Designing a nanobody against a DUF4276 family protein

The target is a DUF4276 family protein from Thermotogota: MLLIIFVEGNDDERFFERIVVPVLKKKFDSVKLVKYAQMKKERLESYIRSITSAGWDYIYVTDMDDSPCVTARKQQIQNYLPNIDPKRVVVVIREIESWYLAGLNKDKSRDLKIKERKLKNTENITKEQFNRLIPEKYSRINFMIELLENFSIETAKQKNRSFKYFVEKFCS

The starting nanobody, numbered sequentially along its chain, is: EVQLVESGGGLVQAGGSLRLSCAASGSINSLDVMGWYRQAPGKQRVVVASIIDEELIDYSNSVKGRFTISRDNAKNTVYLQMNSLKPEDTAVYYCWLGTVSLRRYWGQGTQVTVSS

Predicted complex (target, then binder):
């Protein structure tokens, strides 16, 4: 059974490949990531339709961005992709960077010199706030890779409810 | 309208190989799904392999590692390379096309018989 996970770009792909795909391989024979940021709408619609014709399963991952709530964001996605099943849309609150930070345990936080109180709840962390947390000696990409090292799924569920919802709905 | 024509079936000894081909006539989309089903005597038709493109390929567990599906969009043709064939692979193999418009087309089937 093949599962396809549509992700926007490289940051999402890295997170899902490292953290999510290993968990989902317990339920699916194969899991494939497809990046959609550079994909035209018509091509993306054709992929979703063909996946449906093949009898395969999929998840479509998107950031909440400036949307007022998850329901509003799902409606925007359905307007953009009329054939999408809204039950297969996953909304990240508010950007994928918040999921990266959510798994940071106490020991790793100390190693990266990030104060724990800034990471009690990651749901309001913007991309700009994430970039300000990057330690001086790290590039953005190297920092993101470090956050995935020893990433704690159980910690992340406690710090970001969109991640908790995702894990409980799709990974358990 | 699409017509699917299979070729390459036959009789082969266990451990042998066959390559099936299926040419599609008519208008197909490069993102349509193509694949192979098989029906053993007295059993239901089951999926063997499906392909959209080189990134999106799936195999049934019974054929993983032995069969390889590939697609040539310039020729509108899907192939099934079947290696290490077993008697339980004996079946009629059907080419299948699922369009982006959710239309389904089947070939007439080609017999594969694997003798022990």
């Amino acid at each position: 059974m093949l599962l396809i996970i549509f992700v926007e770009g490289n940051d999402d792909e890295r997170f899902f490949e490292r953290i999510v795909v290993p968990v989902l391989k317990k339920k699916f024979d194969s899991v494939k990531l497809v990046k959609y940021a550079q994909m035209k709408k018509e091509r993306l619609e054709s992929y979703i339709r063909s996946i449906t014709s093949a009898g395969w399963d999929y998840i479509y991952v998107t950031d909440m961005d400036d949307s007022p709530c998850v329901t509003a964001r799902k409606q925007q996605i359905q307007n953009y992709l009329p054939n999408i099943d809204p039950k297969r849309v996953v909304v990240v609150i508010r950007e994928i960077e918040s999921w990266y930070l959510a798994g940071l345990n106490k020991d790793k936080s100390r190693d990266l010199k990030i104060k724990e109180r800034k990471l009690k709840n990651t749901e309001n962390i913007t991309k700009e706030q994430f970039n300000r947390l990057i330690p001086e000696k790290y590039s953005r990409i190297n920092f993101m890779i470090e956050l995935l090292e020893n990433f704690s799924i159980e910690t992340a569920k406690q710090k970001n409810r969109s991640f908790k919802y995702f894990v409980e709905k799709f990974c358990s | 309208e699409v017509q699917l024509v299979e070729s390459g079936g036959g009789l082969v000894q266990a451990g042998g190989s066959l390559r099936l081909s299926c040419a599609a006539s008519g208008s197909i989309n490069s993102l349509d799904v193509m694949g192979w089903y098989r029906q053993a005597p007295g059993k239901q038709r089951v999926v063997v392999a499906s392909i959209i493109d080189e990134e999106l390929i799936d195999y049934s567990n019974s054929v993983k590692g032995r069969f390889t599906i590939s697609r040539d969009n310039a020729k509108n043709t899907v192939y099934l390379q079947m290696n290490s064939l077993k008697p339980e692979d004996t079946a009629v193999y059907y080419c299948w096309l699922g369009t982006v418009s959710l239309r389904r087309y089947w070939g007439q089937g080609t017999q594969v018989t694997v003798s022990s």

Every structure and binding effect here is predicted by computation, not measured.

What do the nanobody substitutions N29W, L31D, I57L and V100L do to this first template? Leu31 rests against target Arg43, Ser46 and Tyr47, and Val100 against Ser46, while Asn29 and Ile57 only graze the target.

Result: Predicted binding is much weaker, with no reliable placement of the nanobody. A charge replacing Leu31's nonpolar packing may contribute, but no substitution is isolated.

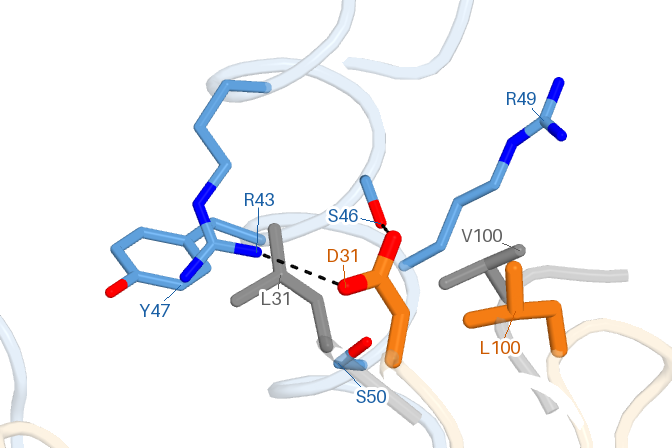
L31D and V100L near target Arg43, Ser46 and Tyr47, with old side chains gray, new ones orange and target residues blue. These views use one predicted model apiece and draw its polar contacts as dashes; the discussion ignores those that don't recur across predictions.

How do D53Y and V100T fare? Asp53 hydrogen-bonds to target Tyr47, and Val100 leans on target Ser46.

Result: The pair is predicted to impair binding greatly, and no dependable complex emerges. Tyrosine may be too bulky at position 53.

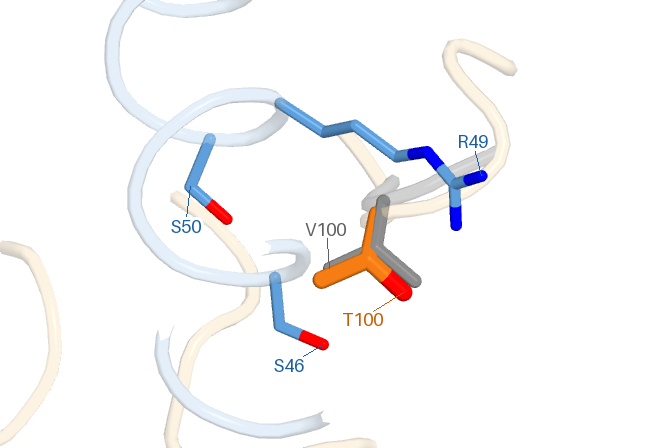
V100T beside target Ser46, Arg49 and Ser50.

What about G98A and T99S, both in CDR3? Gly98 skims target Ser53, with which Thr99 makes a backbone hydrogen bond.

Result: Predicted binding is stronger, and this mutant becomes the template. Ala98 sits against target Ser53 and Ala54, while Ser99 keeps the bond. The added methyl probably fills a small gap beside the target helix.

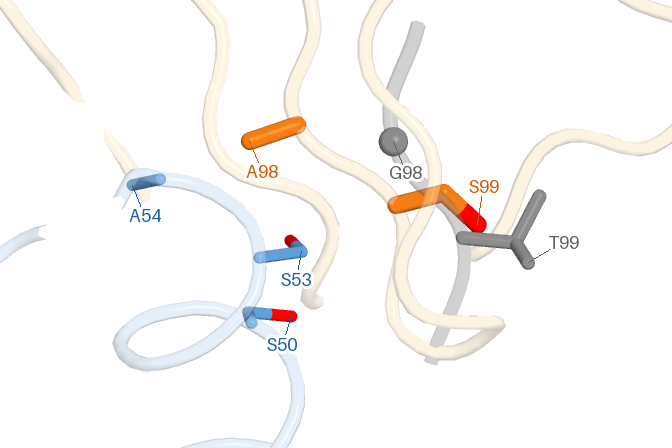
G98A and T99S beside target Ser50, Ser53 and Ala54.

What follows from L31I, D58Y, A98F and L102R? Leu31, Ala98 and Leu102 line that helix, and Asp58 forms a salt bridge with target Lys32.

Result: Predicted binding is far weaker, leaving the arrangement uncertain. One possibility is that phenylalanine overfills the space alanine occupies.

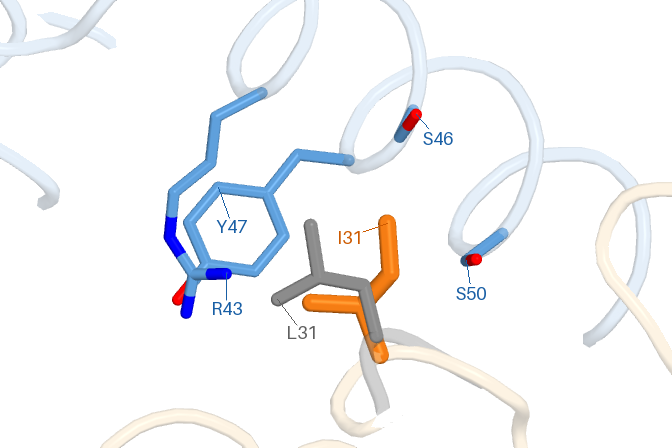
L31I among target Arg43, Ser46, Tyr47 and Ser50.

How does the template respond to V33I and D53N? Val33 touches target Ser50 and Trp56, while Asp53 pairs with target Arg43 and hydrogen-bonds to Tyr47.

Result: These substitutions are predicted to weaken binding sharply, with no trustworthy structure. Neutral asparagine cannot keep the salt bridge, which may matter in this particular template.

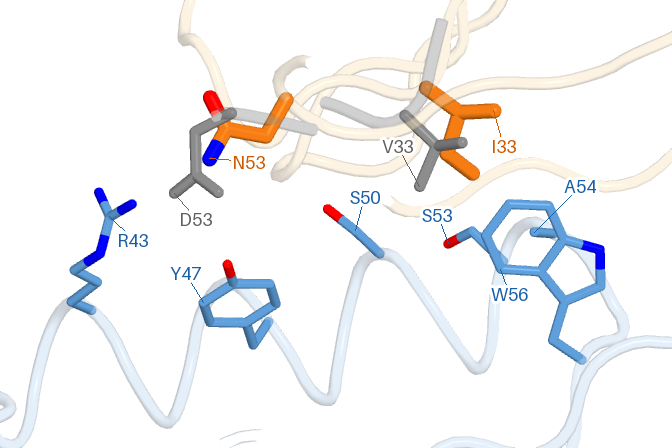
V33I and D53N near target Arg43, Tyr47, Ser50 and Trp56.

What happens with L56W and L102T? Leu56 meets Ile4 on a target strand, and Leu102 covers target Arg49, Thr52 and Ser53.

Result: Predicted binding is much weaker, and the complex is unsettled. Tryptophan may crowd the strand, while threonine offers the helix less nonpolar surface.

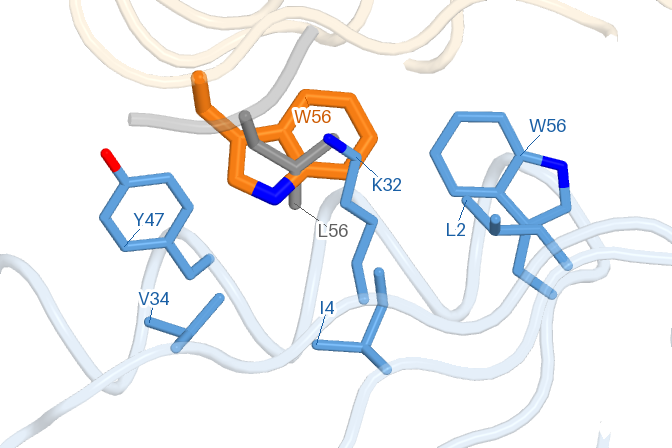
L56W near target Ile4, Lys32 and Val34.

And L56N with D58E? Leu56 contacts target Ile4, while Asp58 bonds to target Ser30 and Lys32.

Result: The mutant is predicted to impair binding severely and finds no convincing position. Polar asparagine probably suits Ile4 poorly, and glutamate's extra length could misplace the charge.

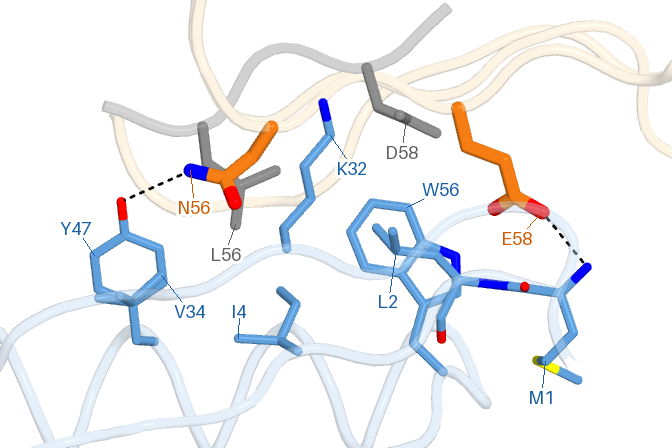
D58E and L56N near target Leu2, Ile4 and Lys32.

What do E55T, I57Q, A98M and R104Q change? Glu55 has no lasting contact, Ile57 makes a backbone hydrogen bond with target Lys32, and Ala98 and Arg104 touch target Ser53 and Ala54.

Result: Predicted binding is weaker. Gln57 loses the bond, Met98 only brushes target Ser53, and Gln104 disengages. A looser hold on the helix is a plausible cause.

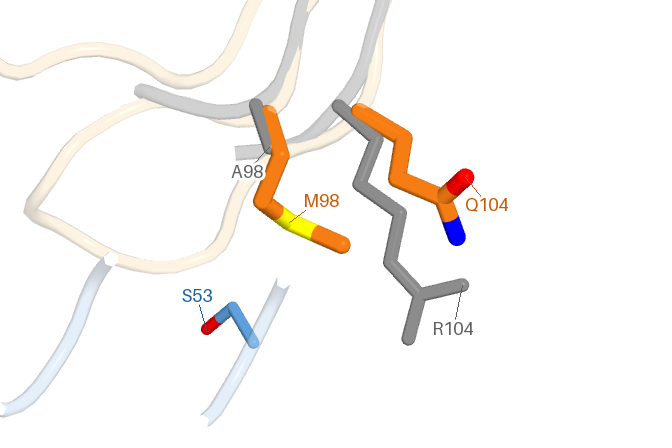
A98M and R104Q near target Ser53, with the old binder overlaid on the new pose.

How do the aromatic substitutions L31F and L56Y behave? Leu31 lies against target Arg43, Ser46 and Tyr47, and Leu56 against target Ile4.

Result: They are predicted to weaken binding greatly, leaving no reliable interface. Either ring may be too large for its site.

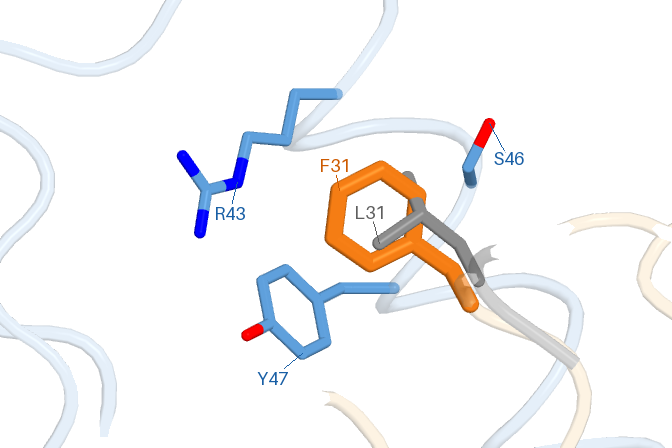
L31F beside target Arg43, Ser46 and Tyr47.

What if L31G accompanies V33I in CDR1? Besides its packing, Leu31 makes a backbone hydrogen bond with target Ser50, and Val33 touches target Ser50 and Trp56.

Result: The pair is predicted to improve binding and joins the template. Gly31 keeps the bond, Ile33 also reaches target Ile51, and binder Glu54 gains a salt bridge to target Arg43. Since V33I fared badly with D53N, context seems to matter; removing the leucine side chain may let the loop settle.

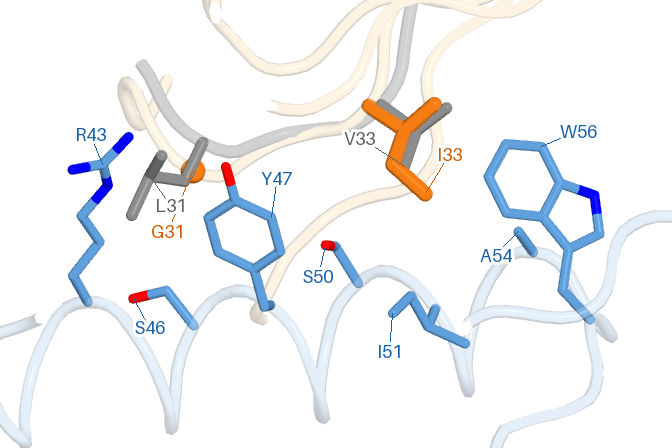
V33I and L31G near target Tyr47, Ser50, Ile51 and Trp56.

What comes of D32Y and E55D? Asp32 lightly touches target Ser50, and Glu55 skims target Val34, Arg43 and Tyr47.

Result: Predicted binding is far weaker, with no dependable placement. Such faint contacts do not explain the loss.

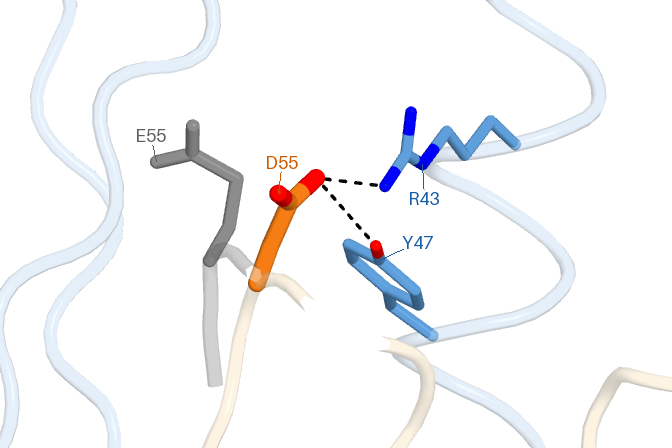
E55D near target Arg43 and Tyr47.

Where do N29H, I52L, D53I and D58Y lead? Asn29 grazes target Ser46, and Ile52 and Asp53 touch target Tyr47. Asp53 and Asp58 form salt bridges with target Arg43 and Lys32, respectively.

Result: Predicted binding is stronger, and all four enter the template. His29 stays peripheral, Leu52 adds target Ile51 and Trp56, and Ile53 rests on Tyr47. Tyr58 lies against target Met1 and Leu2, hydrogen-bonding to Met1's backbone. Nonpolar packing apparently outweighs the lost salt bridges, and the earlier D58Y mutant may have suffered from its other substitutions.

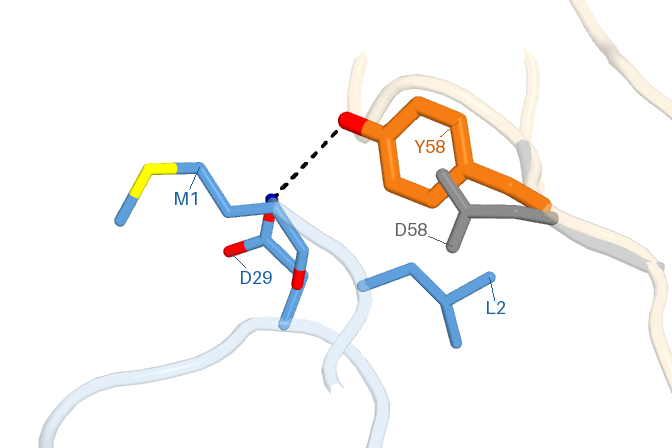
D58Y near target Met1, Leu2 and Asp29, with the old binder overlaid on the new pose.

What is the effect of D32E, E55D, I57V and L102I? The first three positions hardly meet the target, while Leu102 contacts its Arg49 and Thr52.

Result: Although conservative, the set is predicted to impair binding greatly. Ile102 keeps both contacts and adds a backbone hydrogen bond with target Ser53, while binder Leu56 loses target Ile4. These small shifts leave the size of the drop unexplained.

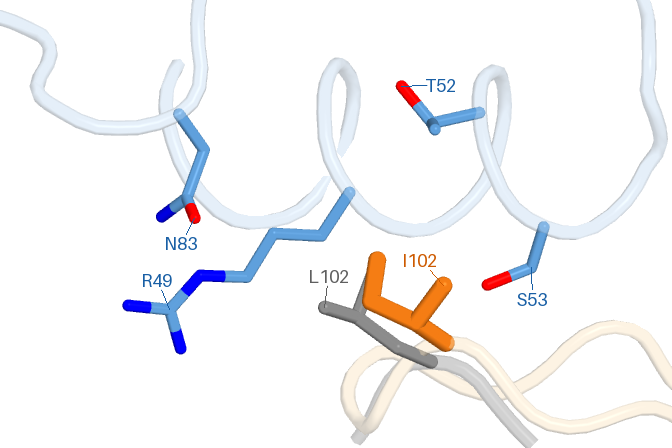
L102I near target Arg49, Thr52, Ser53 and Asn83.

How about S50L, Y58F, S99Y and R104P? Binder Ser50 touches target Trp56, Tyr58 bonds to target Met1, and Ser99 and Arg104 meet target Ser53.

Result: Predicted binding is much weaker, without a credible complex. Phenylalanine lacks tyrosine's hydrogen-bonding hydroxyl, but added bulk or a loop-distorting proline could equally be responsible.

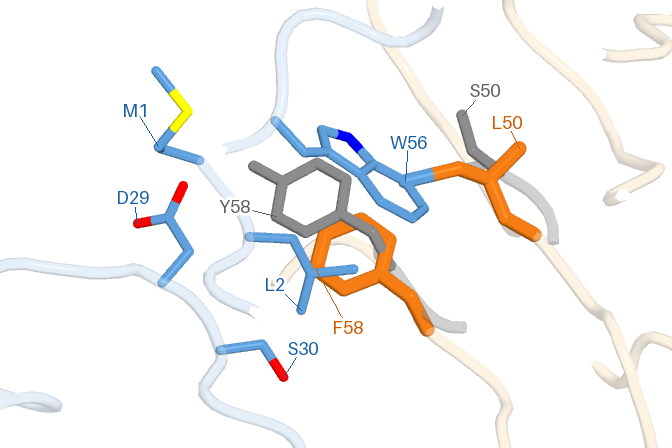
Y58F and S50L near target Met1, Asp29 and Trp56.

What do I53N and L56I bring? Ile53 leans on target Tyr47, and Leu56 on target Ile4, Lys32 and Val34.

Result: They are predicted to strengthen binding and are carried forward. Asn53 hydrogen-bonds to target Tyr47, while Ile56 retains only Val34. The bond may compensate for the lost packing. Asn53 and Ile33 fared badly together earlier, so their value evidently depends on the surrounding residues.

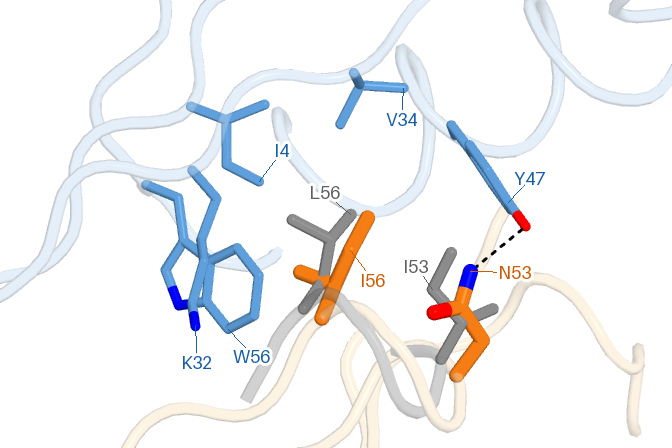
L56I and I53N near target Ile4, Val34 and Tyr47.

How does a mutant with N53A, I57A, Y58L and V100T compare? Asn53 bonds to target Tyr47, and Tyr58 to target Met1 and Asp29. Ile57 brushes target Lys32, and Val100 meets target Ser46 and Arg49.

Result: Predicted binding is weaker. Ala57 and Thr100 preserve their contacts, whereas Ala53 and Leu58 pack without the hydrogen bonds, the likely cost.

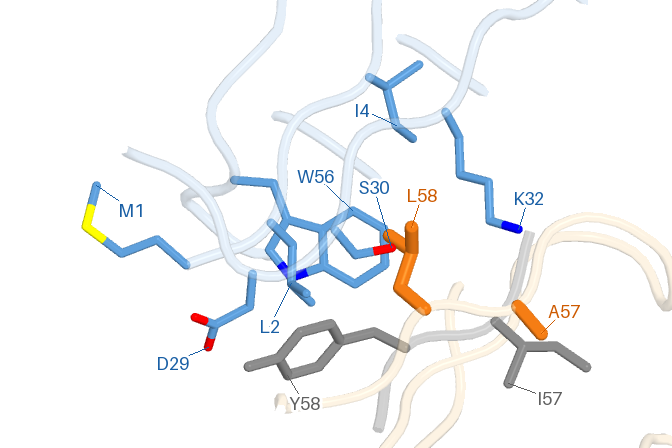
Y58L and I57A near target Met1, Leu2, Asp29 and Lys32.

What happens with I33F and Y58S? Ile33 sits against target Ser50, Ile51 and Trp56, and Tyr58 spans target Met1, Leu2, Asp29 and Ser30.

Result: The pair is predicted to weaken binding substantially. Phe33 extends to target Leu2 and Ile4, but Ser58 keeps only Leu2. Losing tyrosine's ring and bonds may dominate, though phenylalanine could also crowd its site.

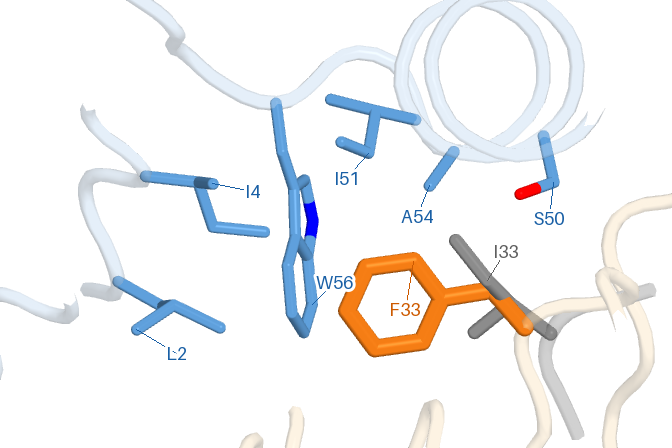
I33F among target Leu2, Ile4, Ile51 and Trp56.

The best design carries N29H, L31G, V33I, I52L, D53N, L56I, D58Y, G98A and T99S, and its predicted binding is far stronger than the start's: EVQLVESGGGLVQAGGSLRLSCAASGSIHSGDIMGWYRQAPGKQRVVVASILNEEIIYYSNSVKGRFTISRDNAKNTVYLQMNSLKPEDTAVYYCWLASVSLRRYWGQGTQVTVSS

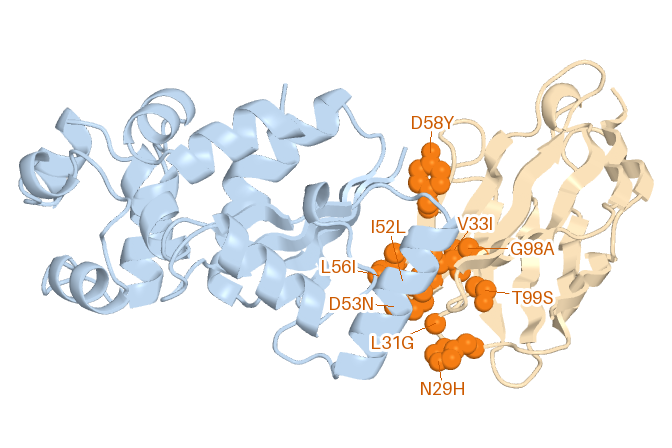
The final complex, target pale blue and binder pale orange, with side chains that differ from the start as orange spheres.

The predictions favor moderate aliphatic side chains on the target's hydrophobic surface: Ile33 against its Ile51 and Trp56, Leu52 against Tyr47, and Ile56 against Val34. They also favor hydrogen bonds from Asn53 to target Tyr47, and from Tyr58 to target Met1 and Asp29. Along the target helix, they prefer small binder residues, with Gly31 and Ser99 making backbone bonds and Ala98 fitting closely, alongside nonpolar Trp96, Val100 and Leu102.

They argue against aromatic rings at binder positions 31, 33, 53 and 56, bulk at 98, and replacing Tyr58 or Leu102. Because every mutant combines substitutions, these preferences are inferences, most dependable in the combination found here.